Interviewer: The target is the molecular chaperone DnaJ from Neisseria, possibly just one domain: MTIDGLLEYWARWATARDDGGLGYGSSRLNVLMGGGVACGSGNNLPYGIDGDAVAMTVNNYIARQRPVMAAIIKQEYLHGGSQTIKAQRVSQQCGVMVSAQNYRVTLHRAVKKMQLHPEIAMLLQKLS

The starting binder is a nanobody: QVQLQESGGGLVQAGGSLRLSCATSTHLSDIRSVAWFRQAPGKEREFVAVLSLFGKRTDYANSVKNRFTISRDNAKNTVYLQMNSLKPEDTAVYYCAAVIRSDYVVNYDGDVNWGQGTQVTVSS

Backbone model:
Amino acid sequence: MTIDGLLEYWARWATARDDGGLGYGSSRLNVLMGGGVACGSGNNLPYGIDGDAVAMTVNNYIARQRPVMAAIIKQEYLHGGSQTIKAQRVSQQCGVMVSAQNYRVTLHRAVKKMQLHPEIAMLLQKLS
Amino acid sequence: QVQLQESGGGLVQAGGSLRLSCATSTHLSDIRSVAWFRQAPGKEREFVAVLSLFGKRTDYANSVKNRFTISRDNAKNTVYLQMNSLKPEDTAVYYCAAVIRSDYVVNYDGDVNWGQGTQVTVSS
Repeated sequence: MTIDGLLEYWARWATARDDGGLGYGSSRLNVLMGGGVACGSGNNLPYGIDGDAVAMTVNNYIARQRPVMAAIIKQEYLHGGSQTIKAQRVSQQCGVMVSAQNYRVTLHRAVKKMQLHPEIAMLLQKLS
Repeated sequence: QVQLQESGGGLVQAGGSLRLSCATSTHLSDIRSVAWFRQAPGKEREFVAVLSLFGKRTDYANSVKNRFTISRDNAKNTVYLQMNSLKPEDTAVYYCAAVIRSDYVVNYDGDVNWGQGTQVTVSS
């Protein structure tokens, strides 16, 4: 599995809704922030792989990064829009100036660094 | 700031064995996981094996499964990579990398600590 594929899996897992149209279901991101873990991943992982454990490993890694770096990863994989708009949102969230170029460079660096983390590298190999 | 020191590299003929050591400057109970990566000339650094000291689990790259074994000695604060049935494609600089047991992380930039590497050369 590529690092982009792993982050897309985490993003789909994090944004899955389980409210049946009642309007108050928790996203997996809200569940992670408040405890509890959603299940029922249909995300094409190999048989015998715990998809919630995979997603939790990725989520915990992102949560431990610098606030600007974490915000950039979350913005890129959880939200739509141009990178210019995403950089503006990160700037507003973090209270610092982040240009579209700074956003791109930081994202590229973050993704490269992530591939050399022992626990992420294990997932990338395991899910190949 | 954990320091890692690799040793045990060298020249070996194909089919041979080597054991790499990664000595840590702190007790292994302070470390969540230790991994080996390798880098061949002109290639990107790639994952080889990981030991989760927290959960006592191991995993391996597919290319080294059943040939390499990662293990530890808590008394010596050392993690090992036993490499058997070595092939010329295993030739690389081998690095150990440690994730500090900072589940309670205060260091956003430095949860991975790297050693300097040890050269392994497998001749045909």

How does it sit?

Designer: All structures and binding outcomes here are computed, not measured. Numbering runs sequentially along each chain, without an antibody scheme. The binder's Ala35, Phe37, Phe47, Val50 and Trp114 cover a largely nonpolar helical patch of the target: Leu116, Pro118, Ala121 and Met122. Around it, the binder's Arg32, Asp59, Asp109 and Asp111 form salt bridges with the target's Glu119, Lys126, Arg66 and Arg64, respectively. This design is the first template, the running best that each round edits.

Interviewer: Assume p.Asp59His in CDR2 and p.Asp111Asn in CDR3 are introduced. Is binding predicted to drop?

Designer: Yes, it's predicted to drop. His59 lies against the target's Met122, Gln125 and Lys126 but loses the salt bridge, while Asn111 gives up the target's Arg64. Removing negative charges beside basic residues plausibly explains it. The template stays.

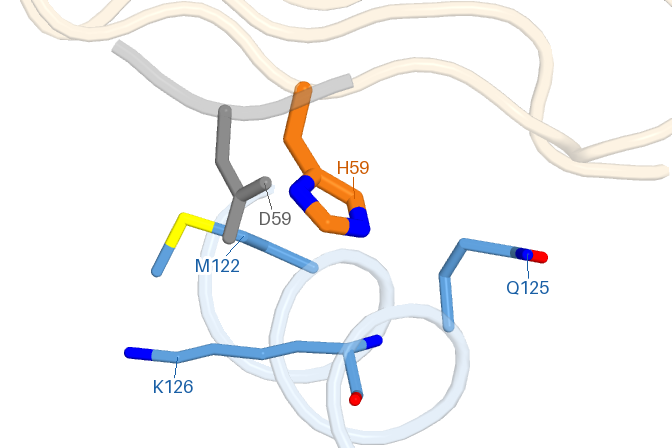
Close-up of p.Asp59His by the target's Met122, Gln125 and Lys126, with old side chains gray, new ones orange and target residues blue. The close-ups each come from a single predicted structure, whose polar contacts are dashed; the description keeps to bonds found in a majority of the models.

Interviewer: Do p.Arg32Trp in CDR1 and p.Val105Tyr in CDR3 do anything to binding?

Designer: Yes, they weaken predicted binding sharply. Arg32 pairs with the target's Glu119, which neutral tryptophan cannot replicate, while Val105 only grazes the target's Arg64. The variant has no reliable pose, so its contacts are unknown.

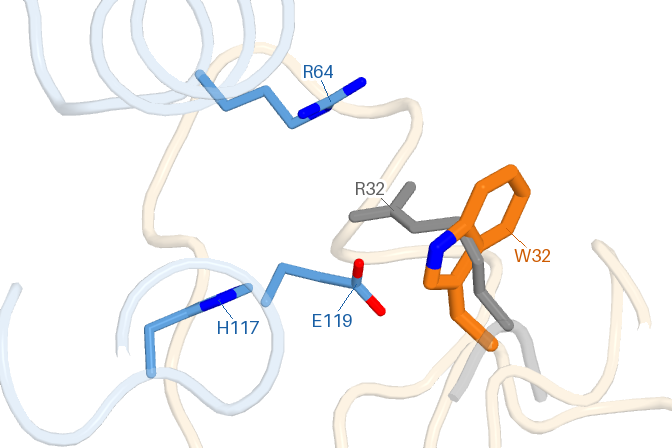
p.Arg32Trp with the target's Arg64, His117 and Glu119.

Interviewer: Would p.Ala35Trp in CDR1 with p.Asp59Ile hurt the binder's grip?

Designer: Yes, it's expected to weaken greatly, again without a trustworthy pose. Ala35 rests on the target's Pro118, where tryptophan may not fit, and isoleucine cannot bridge to the target's Lys126.

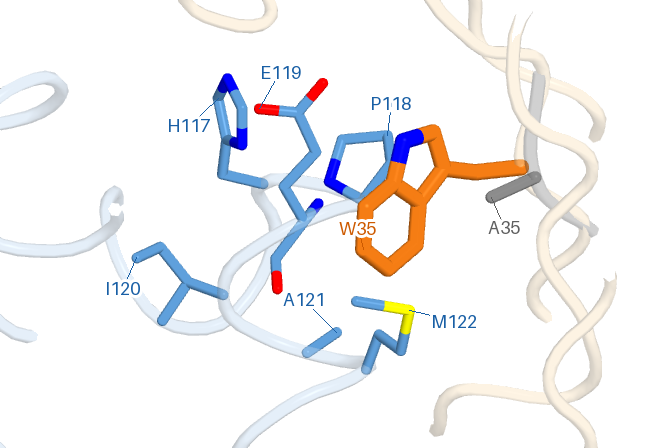
p.Ala35Trp laid onto the template's pose, by the target's Pro118, Ala121 and Met122.

Interviewer: Assume p.Val50Ala in CDR2 and p.Asp109Gln in CDR3. Does predicted binding fall?

Designer: Yes, steeply, and no dependable pose emerges. Alanine offers less nonpolar surface to the target's Met122, and glutamine lacks the charge that pairs with the target's Arg66. Either could matter.

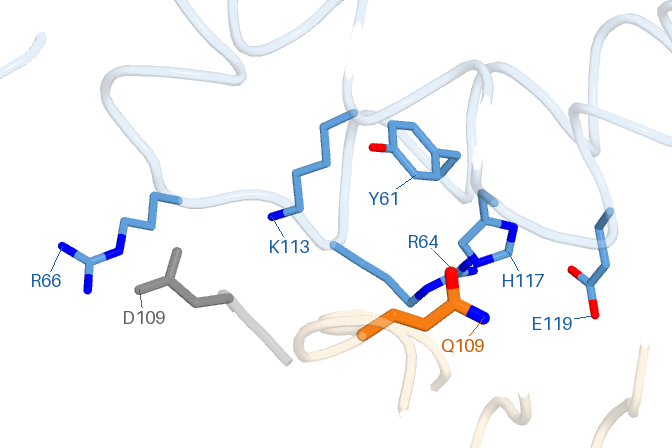
p.Asp109Gln laid onto the template's pose, by the target's Arg64, Arg66 and Lys113.

Interviewer: Do p.Ser33Thr in CDR1 and p.Phe54Ser in CDR2 change anything?

Designer: Yes, they strengthen predicted binding, and this becomes the template. Thr33 keeps serine's hydrogen bond to the target's Glu119 and adds packing against that residue and Pro118, presumably through its extra methyl group. Position 54 has no stable contact either way, though its contribution cannot be excluded. Elsewhere, the binder's Asp59 leaves the target's Met122, and its Arg57 approaches the target's like-charged Lys126.

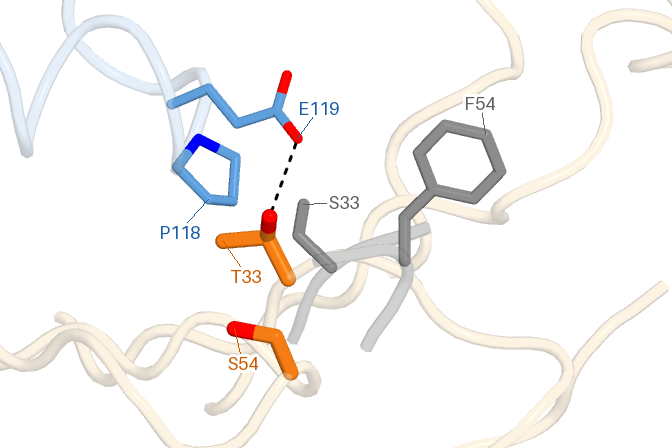
p.Ser33Thr and p.Phe54Ser, with the target's Pro118 and Glu119.

Interviewer: Would p.Tyr104Gln and p.Asn107Leu, both in CDR3, loosen the grip?

Designer: No, they're predicted to improve it. Asn107 only brushes the target's Arg66, whereas Leu107 nestles among the target's Thr57, His117, Glu119 and Ile120. Position 104 goes from no stable contact to skimming the target's Arg64. Burying leucine seems the likelier cause, but other contacts shift too: the binder's Ser52, Val106 and Asp109 now meet the target's Met122, Arg64 and Lys113, respectively. Both edits join the template.

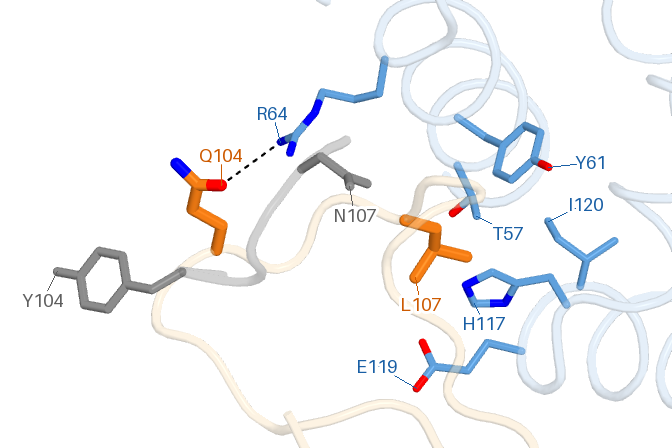
p.Asn107Leu and p.Tyr104Gln, with the old binder laid onto the new pose, by the target's Thr57, His117, Glu119 and Ile120.

Interviewer: Assume p.Arg32Gly and p.Thr33Leu are introduced. Is binding predicted to drop?

Designer: Yes, severely, with no reliable pose. Both original side chains engage the target's Glu119. Glycine removes the charge and leucine the hydroxyl, probably leaving that carboxylate short of partners.

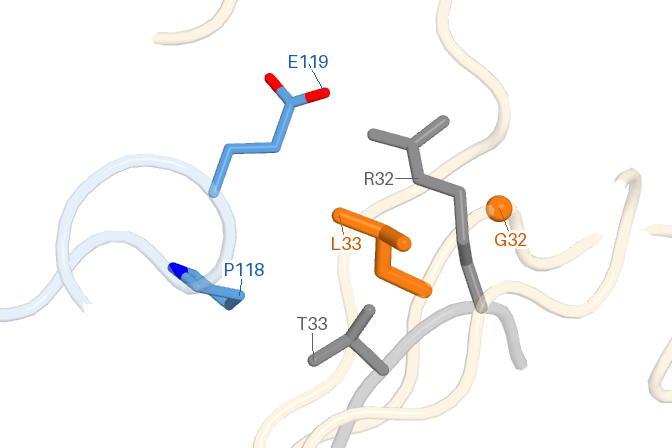
p.Thr33Leu and p.Arg32Gly, with the target's Pro118 and Glu119.

Interviewer: Do p.Asp59Asn and p.Asp109Tyr affect binding?

Designer: Yes, they weaken it greatly in the prediction. Position 59 now rests on the target's Gln125, and asparagine preserves that. Tyr109, however, loses aspartate's salt bridge to the target's Lys113 and only grazes its Arg64 and Glu119. The binder's Asp111 also stops packing against the target's His117. That suggests position 109, without isolating it.

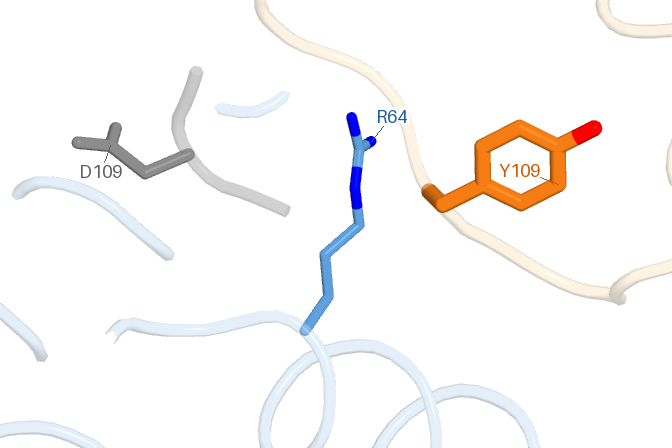
p.Asp109Tyr, with the old binder laid onto the new pose, by the target's Arg64.

Interviewer: Would p.Ala35Gly with p.Tyr108Thr in CDR3 hurt the grip?

Designer: Yes, modelled binding is much weaker, and the pose is uncertain. Glycine removes the methyl group facing the target's Pro118, and threonine lacks the broad ring that lies against the target's Arg64. Lost packing is a reasonable guess.

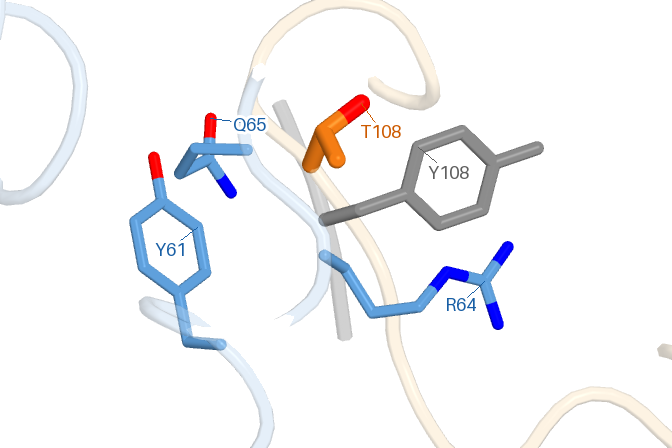
p.Tyr108Thr laid onto the template's pose, by the target's Tyr61, Arg64 and Gln65.

Interviewer: Assume p.Ala97Gly and p.Leu107Ser, both in CDR3. Does predicted binding fall?

Designer: Yes, a long way. Position 97 scarcely reaches the target's Pro118 before or after. Ser107 holds none of leucine's contacts, and the binder's Val106 and Asp111 lose packing too. A small polar side chain probably cannot fill leucine's niche.

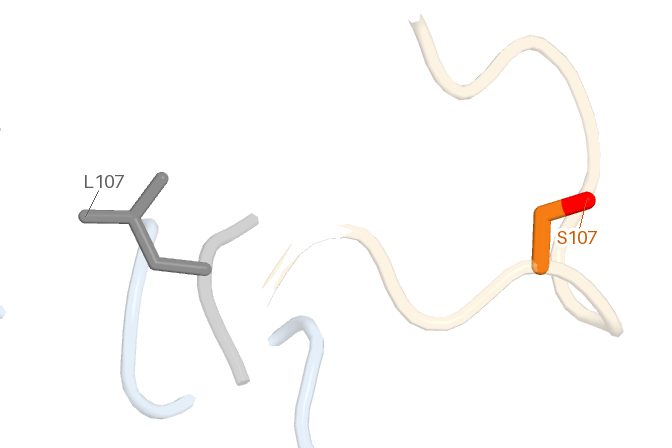
p.Leu107Ser, with the old binder laid onto the new pose and no target residue close enough to draw.

Interviewer: Do p.Thr33Phe and p.Tyr108Gln do anything?

Designer: Yes, they weaken predicted binding sharply, leaving no dependable pose. Phenylalanine cannot hydrogen-bond to the target's Glu119 and may crowd its Pro118. Glutamine takes away the aromatic surface against the target's Arg64.

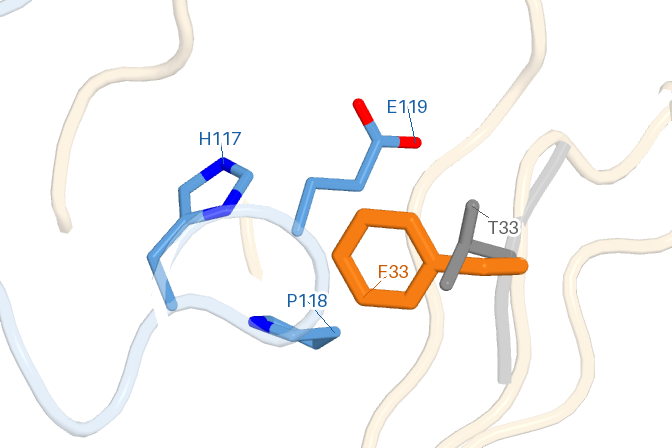
p.Thr33Phe laid onto the template's pose, by the target's His117, Pro118 and Glu119.

Interviewer: Would p.Arg32Gly with p.Asp109Glu hurt the grip?

Designer: Yes, it's expected to weaken greatly. Gly32 loses the target's Glu119. Glu109 keeps its negative charge yet leaves the target's Lys113, merely skimming its Tyr61 and Gln65, so side-chain length may matter too. The binder's Tyr60 and Asn62 also lose hydrogen bonds to the target's Gln125.

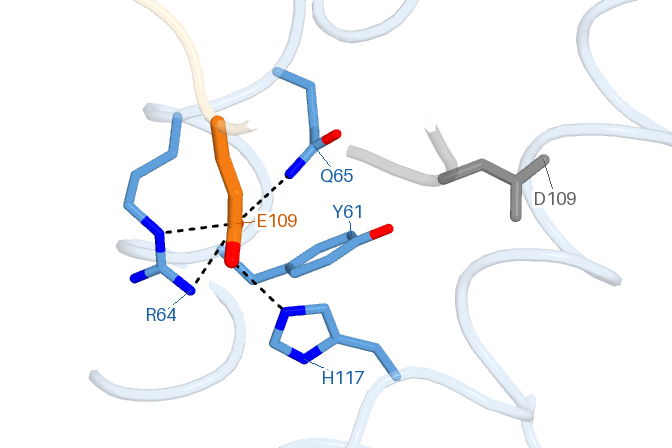
p.Asp109Glu, with the old binder laid onto the new pose, by the target's Tyr61, Arg64 and Gln65.

Interviewer: Assume p.Val99Ile and p.Leu107Phe in CDR3. Is binding predicted to drop?

Designer: Yes, steeply. Ile99 keeps the target's Pro118 and adds His117. Phe107 retains most of leucine's neighbors but trades the target's Ile120 for Tyr61. A flat ring may fit less well, though these contacts don't explain so large a fall.

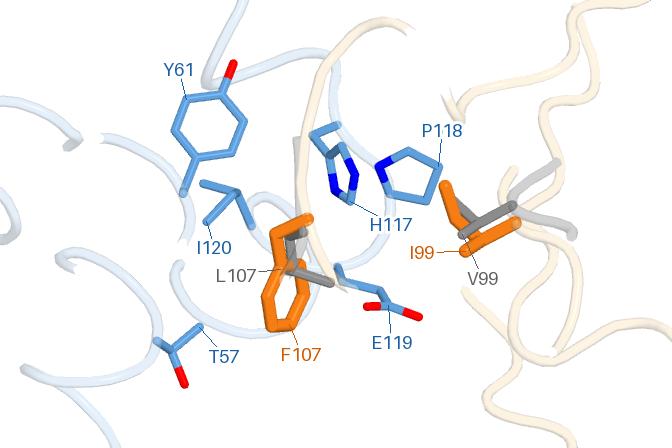
p.Leu107Phe and p.Val99Ile, with the target's Tyr61, His117, Pro118 and Ile120.

Interviewer: Do p.Ser52Arg in CDR2 and p.Val99Thr change binding?

Designer: Yes, it's predicted to be far weaker. Arg52 exchanges packing on the target's Met122 for a salt bridge with its Glu119, and Thr99 sets a polar group by the target's His117 and Pro118. The binder's Leu107 loses the target's Ile120, and its Asn62 loses Gln125. The new bridge apparently cannot compensate.

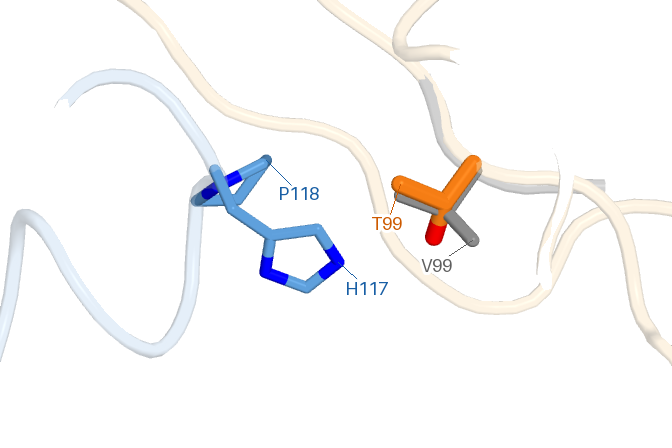
p.Val99Thr, with the old binder laid onto the new pose, by the target's His117 and Pro118.

Interviewer: Would p.Thr33Ser with p.Asp109Glu loosen the grip?

Designer: Yes, greatly, according to the prediction. Ser33 keeps the hydrogen bond to the target's Glu119 but loses threonine's packing, and Glu109 finds no lasting partner. The binder's Phe37, Val106 and Leu107 also shed contacts. Even conservative edits seem able to unsettle this fit.

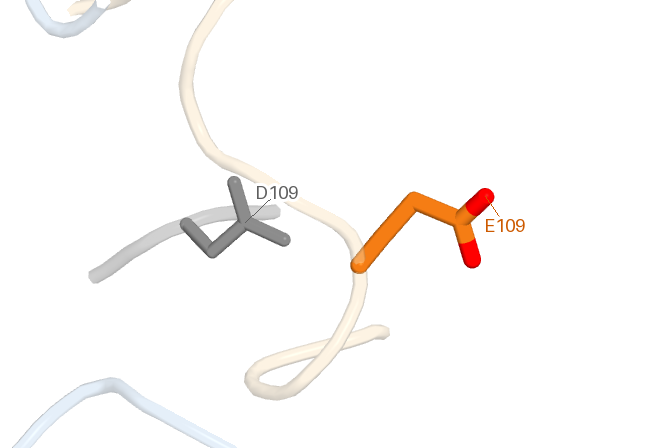
p.Asp109Glu, with the old binder laid onto the new pose and no target residue close enough to draw.

Interviewer: Assume p.Arg32Trp and p.Asp111Glu. Does predicted binding fall?

Designer: Yes, sharply. Trp32 loses the target's Glu119 and gains nothing stable. Glu111 gives up aspartate's hydrogen bond to the target's His117 and only brushes its Lys113. The binder's Leu107 loses most of its packing, perhaps because those polar contacts help position it.

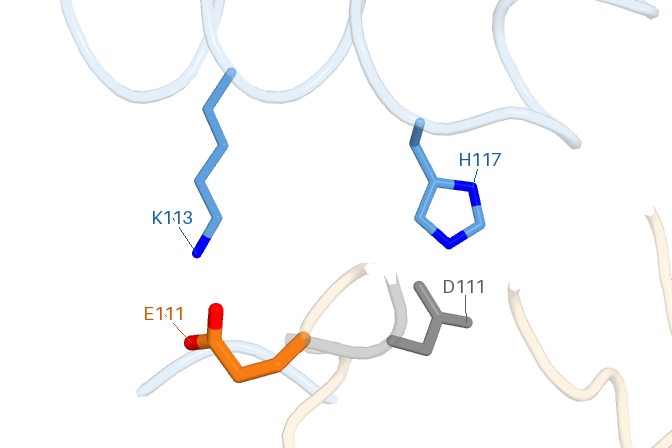
p.Asp111Glu with the target's Lys113 and His117.

Interviewer: Do p.Leu107Ile and p.Asp109Phe do anything to binding?

Designer: Yes, they weaken it greatly in the model. Ile107 only grazes the target's Arg64, while Phe109 takes over leucine's niche and also touches the target's Tyr61. The binder's Gly110 gains a backbone hydrogen bond to the target's His117, but Asp111 loses that residue, and the bridge to the target's Lys113 disappears. Filling the niche is apparently insufficient without the surrounding polar contacts.

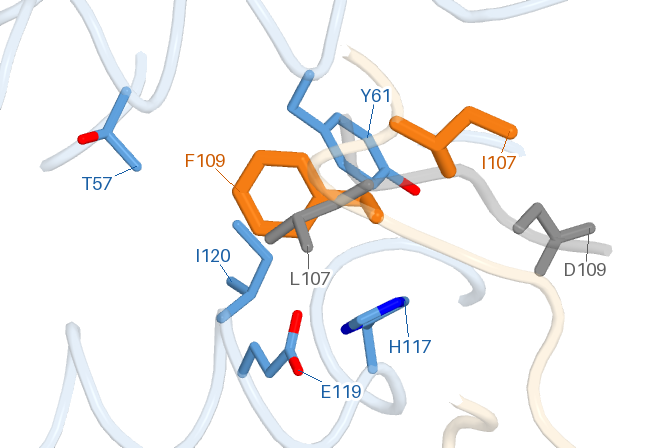
p.Asp109Phe and p.Leu107Ile, with the old binder laid onto the new pose, by the target's Thr57, Tyr61, His117 and Ile120.

Interviewer: Which design comes out best?

Designer: The template from round six, carrying p.Ser33Thr, p.Phe54Ser, p.Tyr104Gln and p.Asn107Leu. Its predicted binding is far better than the start's, with moderate confidence in the interface. Its sequence is: QVQLQESGGGLVQAGGSLRLSCATSTHLSDIRTVAWFRQAPGKEREFVAVLSLSGKRTDYANSVKNRFTISRDNAKNTVYLQMNSLKPEDTAVYYCAAVIRSDQVVLYDGDVNWGQGTQVTVSS

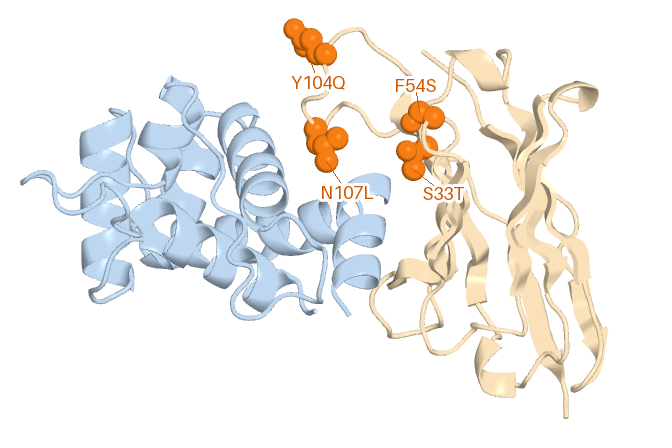
The final complex, with the target pale blue, the binder pale orange and side chains that differ from the start as orange spheres.

Interviewer: What does this target want from a binder?

Designer: Every round pairs two edits, so individual preferences are inferences. The predictions favor nonpolar cover over the target's Leu116, Pro118, Ala121 and Met122, supplied by the binder's Ala35, Phe37, Phe47, Val50, Val99, Val112 and Trp114. They favor leucine at binder position 107, reaching the target's Ile120, and tyrosine at 108 against the target's Arg64.

Around that core, they favor precisely sized polar partners: the binder's Arg32 and Thr33 for the target's Glu119, Asp109 for its Lys113, and Asp111 for its His117. The binder's framework helps too, with Glu44 pairing with the target's Lys112, and Tyr60 and Asn62 hydrogen-bonding to its Gln125.

On the binder, the predictions argue against bulk at 33, 35 or 52, trimming the side chains at 35 or 50, removing the charges at 32, 59, 109 or 111, and treating glutamate as interchangeable with aspartate, or isoleucine and phenylalanine with leucine.